The target is hemerythrin from Brachyspira, possibly a single domain of the protein. Its binding site is a mostly helical surface with a short loop at one edge, where hydrophobic side chains lie among charged ones.

Target sequence: MEDNVQEIKWESRFNTGYKRVDDQHKELVNILNKLYILVMNKDISKDDVAEELNNIIKDTVDYVAYHFSTEEAIMKAIDYSGFKSHVVKHRNFTNKVLEEVNNYKIGKEIDIKGFTMFLRDWLFNHIVVEDKVFINEVKSTLEKMAREEYNS

The starting design is a 90-residue minibinder that meets this site with its second and third helices.

Starting sequence: LKMFKKLMKENEELMELVRQAKGERELDVIRAKIAVHKRDVMEFVGRQIRIIKTNPALSPEEKALRSNHNQKLIFALGQLMNMLDRAMAQ

None of these binders has been made or assayed, so all structures and binding effects are predictions. Each mutant is compared with the parent, meaning the best design up to that point.

## Mutant 1: Gly78Tyr

Q: Would Gly78Tyr, in helix 3, make predicted binding worse or better?

A: Far worse, so the parent stays. Binder Gly78 grazes target Ala73, Lys76 and Ala77, and with tyrosine there the binder cannot be placed reliably. The helices probably approach too closely to admit a ring.

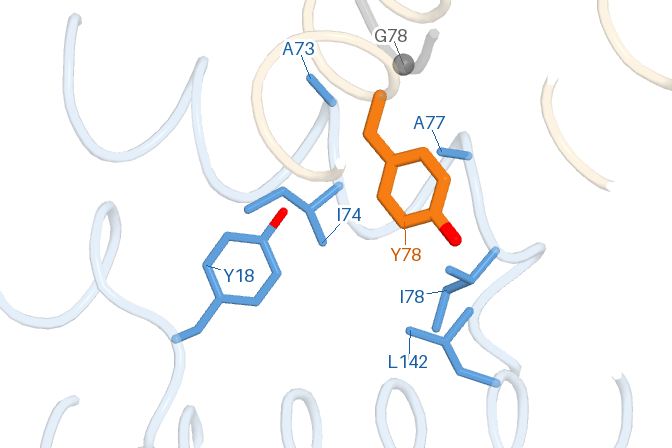
Gly78Tyr laid onto the parent's pose, with the old residue gray, the new one orange and target residues, including Ala73 and Ala77, blue. Only one of the repeated predictions is pictured each time, with dashes for its possible hydrogen bonds; some don't hold up in repeat predictions, and the text doesn't count them.

## Mutant 2: Gln71Met

Q: Does Gln71Met, in helix 3, hurt modelled binding?

A: No, it is essentially unchanged, and the edit is dropped. Binder Gln71 hydrogen-bonds with target loop residues Gly17 and Tyr18 and neighboring Lys19. Methionine loses these bonds but still rests against Tyr18, suggesting that they are dispensable.

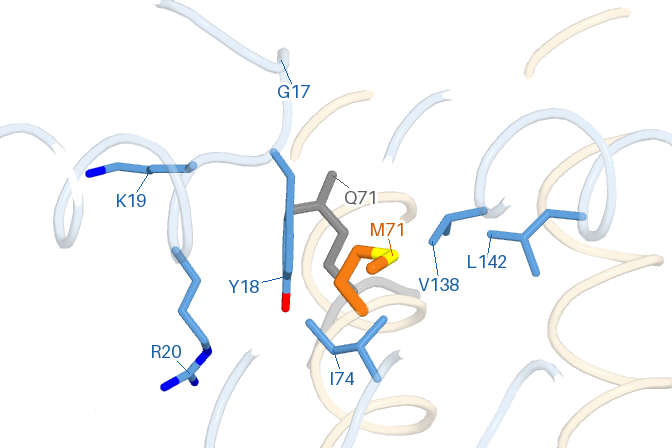
Gln71Met beside target Gly17, Tyr18, Lys19 and Arg20.

## Mutant 3: Lys38Glu

Q: Is it true that Lys38Glu, in helix 2, would leave predicted binding unaffected?

A: No, it would drop sharply, so lysine stays. Binder Lys38 forms a salt bridge with target Asp79, while the mutant yields no dependable bound structure. Repulsion between the two acids is a likely cause.

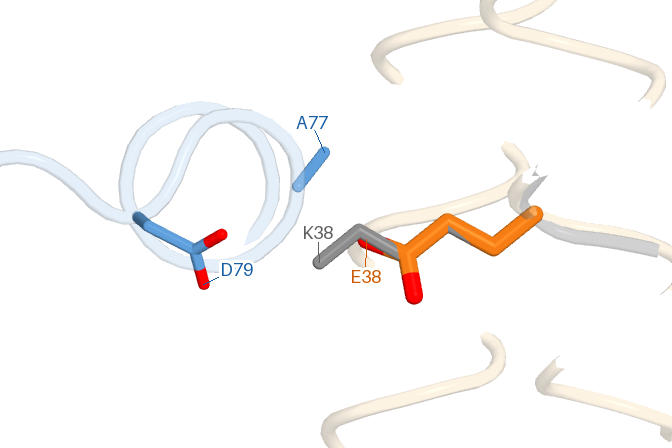
Lys38Glu laid onto the parent's pose, near target Ala77 and Asp79.

## Mutant 4: Glu43Arg

Q: Would Glu43Arg, in helix 2, be expected to weaken or strengthen binding?

A: Strengthen it greatly, and this mutant becomes the parent. Binder Glu43 lies against target Tyr150, whereas arginine only brushes target Glu149. So light a contact hardly explains the gain, which may come from replacing a negative charge with a positive one near that acid.

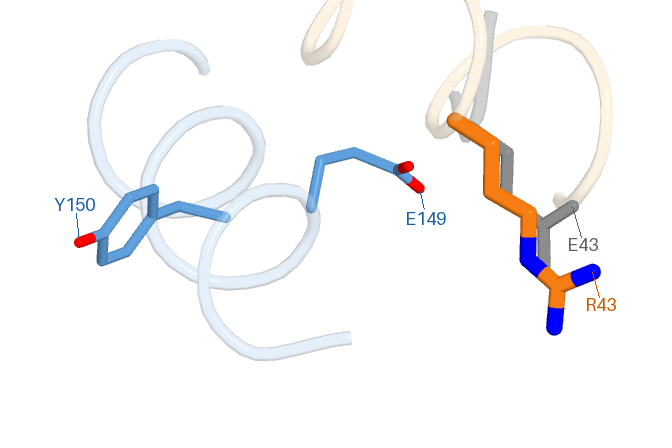
Glu43Arg beside target Glu149 and Tyr150.

## Mutant 5: Gly46Leu

Q: Does Gly46Leu, in helix 2, hurt predicted binding?

A: No, it stays about level, and glycine is kept. Binder Gly46 makes only glancing contact, while leucine nestles against target Leu142, Met145 and Ala146. Binder Ile49 and Arg50 gain contacts, but Met42, Val45 and Lys53 lose some, so the changes may cancel.

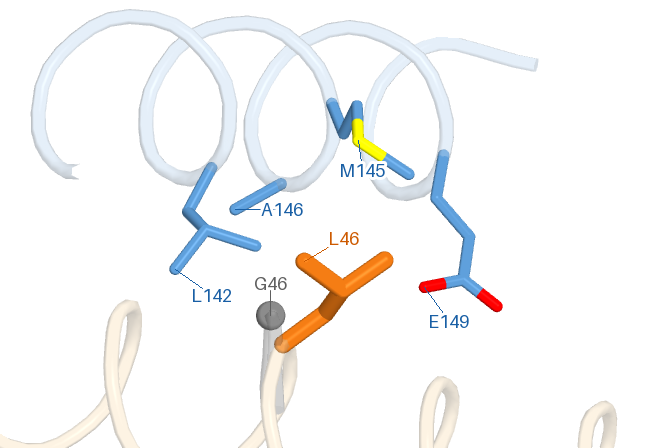
Gly46Leu facing target Leu142, Met145, Ala146 and Glu149.

## Mutant 6: Gly46Phe

Q: Is it true that Gly46Phe would leave computed binding unaffected?

A: Yes, essentially, so the parent stands. The ring covers target Met145, Ala146 and Glu149, which glycine only skims, but binder Met42 and Val45 again lose contacts. Bulk here seems to redistribute packing without improving it.

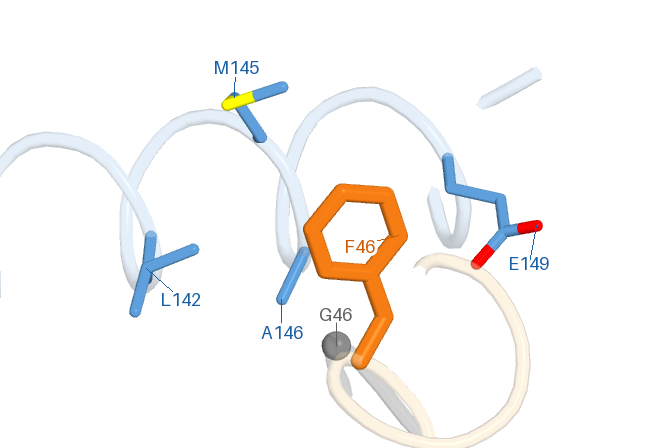
Gly46Phe facing target Leu142, Met145, Ala146 and Glu149.

## Mutant 7: Lys53Asn

Q: Would Lys53Asn, in helix 2, make modelled binding worse or better?

A: Neither, and lysine remains. Its salt bridge with target Glu143 gives way to a hydrogen bond from asparagine, which apparently serves about as well.

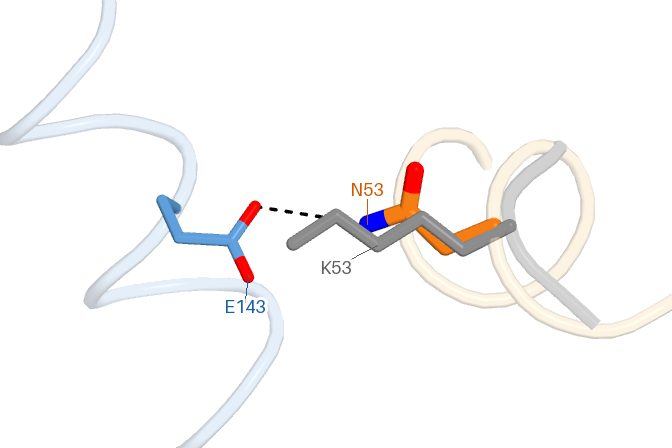
Lys53Asn opposite target Glu143.

## Mutant 8: Arg50Met

Q: Is Arg50Met, in helix 2, predicted to hurt binding?

A: No, it makes little difference and is set aside. In the parent, binder Arg50 leans on target Tyr150. Methionine keeps that contact and adds target Ala146, suggesting that a long side chain suffices without the charge.

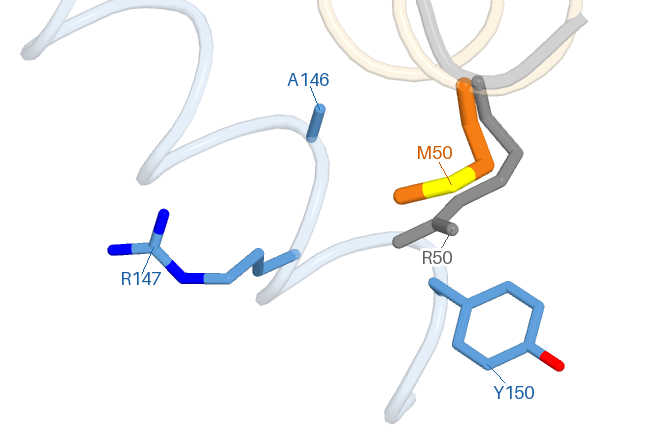
Arg50Met near target Ala146, Arg147 and Tyr150.

## Mutant 9: Ile74Val

Q: Is it true that Ile74Val, in binder helix 3, would leave predicted binding unaffected?

A: Yes, essentially unaffected, and the parent is retained. Both side chains reach target Leu142, so isoleucine's extra carbon appears to add little.

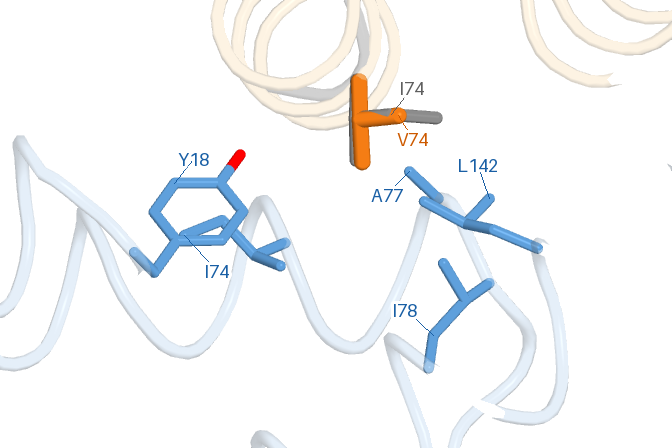
Binder Ile74Val among target Tyr18, Ile74, Ile78 and Leu142.

## Mutant 10: Lys38Leu

Q: Would Lys38Leu, in helix 2, make computed binding worse or better?

A: Worse, so it is rejected. Leucine gives up the salt bridge to target Asp79 and finds no lasting contact instead. The penalty is milder than with glutamate, as would fit losing an attraction without adding repulsion.

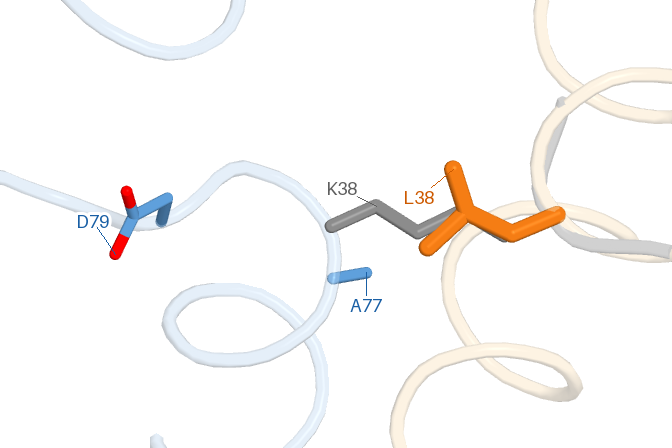
Lys38Leu near target Ala77 and Asp79.

## Mutant 11: Asn82Leu

Q: Does Asn82Leu, in helix 3, hurt predicted binding?

A: No, it helps, and the edit joins the parent. Binder Asn82 hydrogen-bonds to target Lys76, while leucine lies across target Glu72, Ala73 and Lys76. Covering the alanine and the carbon stems of its charged neighbors plausibly outweighs the lost bond.

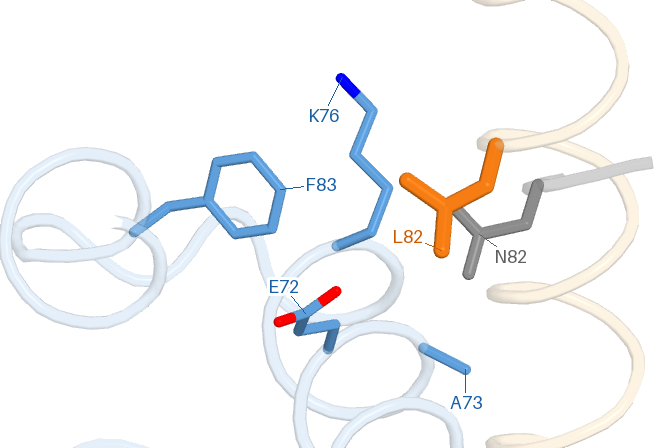
Asn82Leu beside target Glu72, Ala73, Lys76 and Phe83.

## Mutant 12: Asn68Phe

Q: Is it true that Asn68Phe, in helix 3, would leave modelled binding unaffected?

A: Yes, essentially, and asparagine stays. Neither residue makes persistent contact with the target, so the ring presumably has nothing to cover.

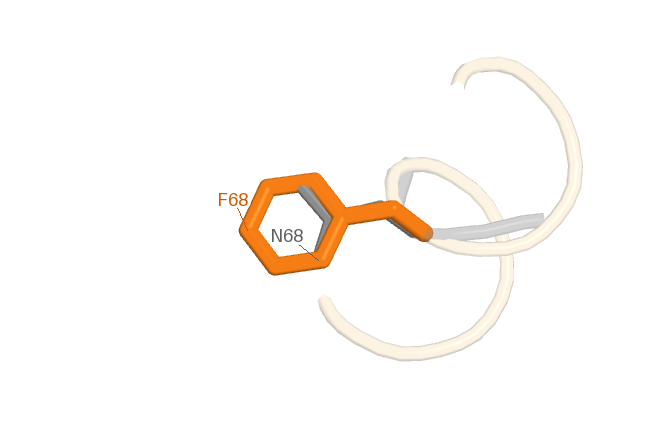
Asn68Phe, with no target residue close enough to draw.

## Mutant 13: Ile49Met

Q: Would Ile49Met, in helix 2, make predicted binding worse or better?

A: Neither, so the parent is unchanged. Binder Ile49 touches target Leu142 and Ala146, and methionine keeps only Leu142. Binder Val45 regains its own contact with that leucine, perhaps compensating.

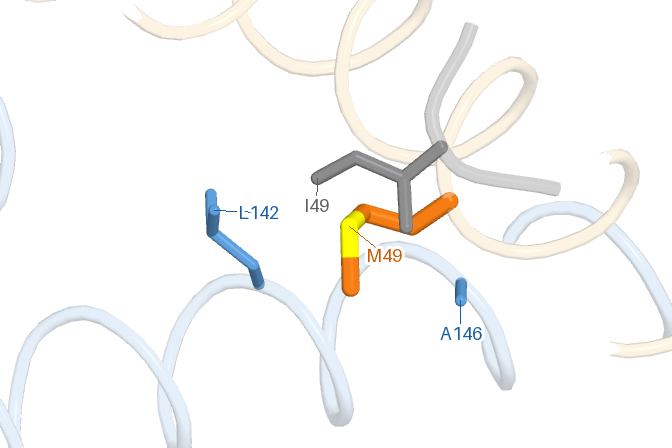
Ile49Met beside target Leu142 and Ala146.

## Mutant 14: Lys72Glu

Q: Does Lys72Glu, in helix 3, hurt computed binding?

A: No, it helps, and this mutant becomes the parent. Binder Lys72 has no stable partner on the target, whereas glutamate forms a salt bridge with target Arg20. That pairing probably drives the gain, though other contacts shift too, including a salt bridge forming between binder Arg43 and target Glu149.

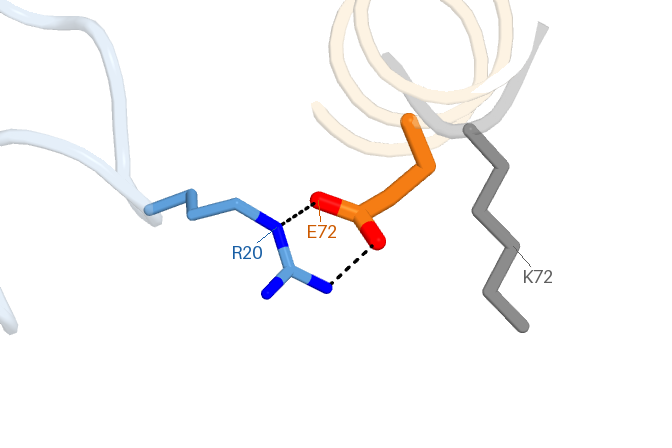
Lys72Glu opposite target Arg20.

## Mutant 15: Arg43Lys

Q: Is it true that Arg43Lys, in helix 2, would leave predicted binding unaffected?

A: Yes, essentially, and arginine is kept. Lysine loses the salt bridge with target Glu149 and merely grazes it. Together with Glu43Arg, this suggests that charge matters more here than a particular bond.

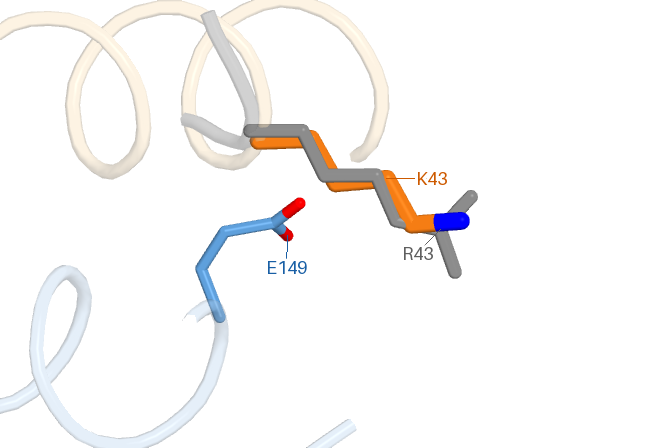
Arg43Lys near target Glu149.

## The resulting design

The best design is mutant 14, which carries Glu43Arg, Asn82Leu and Lys72Glu. It is predicted to bind far better than the start, with a confidently modelled interface.

Final sequence: LKMFKKLMKENEELMELVRQAKGERELDVIRAKIAVHKRDVMRFVGRQIRIIKTNPALSPEEKALRSNHNQELIFALGQLMLMLDRAMAQ

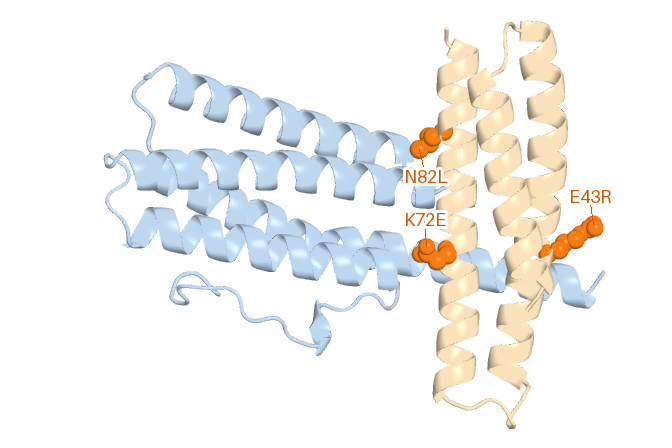
The final complex, with the target pale blue, the binder pale orange and side chains that differ from the start as orange spheres.

## What this target wants

The predictions favor a hydrophobic center. Binder Met42, Val45, Ile49 and Ile74 cover the target patch of Leu142, Met145 and Ala146. Binder Phe75, Leu77, Met81 and Leu82 follow the target helix from Thr70 to Ala77, with leucine preferred over asparagine at 82.

Around that center, they favor complementary charges: arginine or lysine at binder position 43 near target Glu149, and glutamate at 72 for target Arg20. Lysine is preferred at 38, although its bridge to target Asp79 is not among the final model's contacts. Binder Asp85 pairs with target Lys76 but is never varied.

The substitutions tried at binder positions 46, 49, 50, 53, 68, 71 and 74 change predicted binding little. The choices to avoid are a bulky ring in place of Gly78, an acid at 38 or 43, and loss of the positive charge at 38.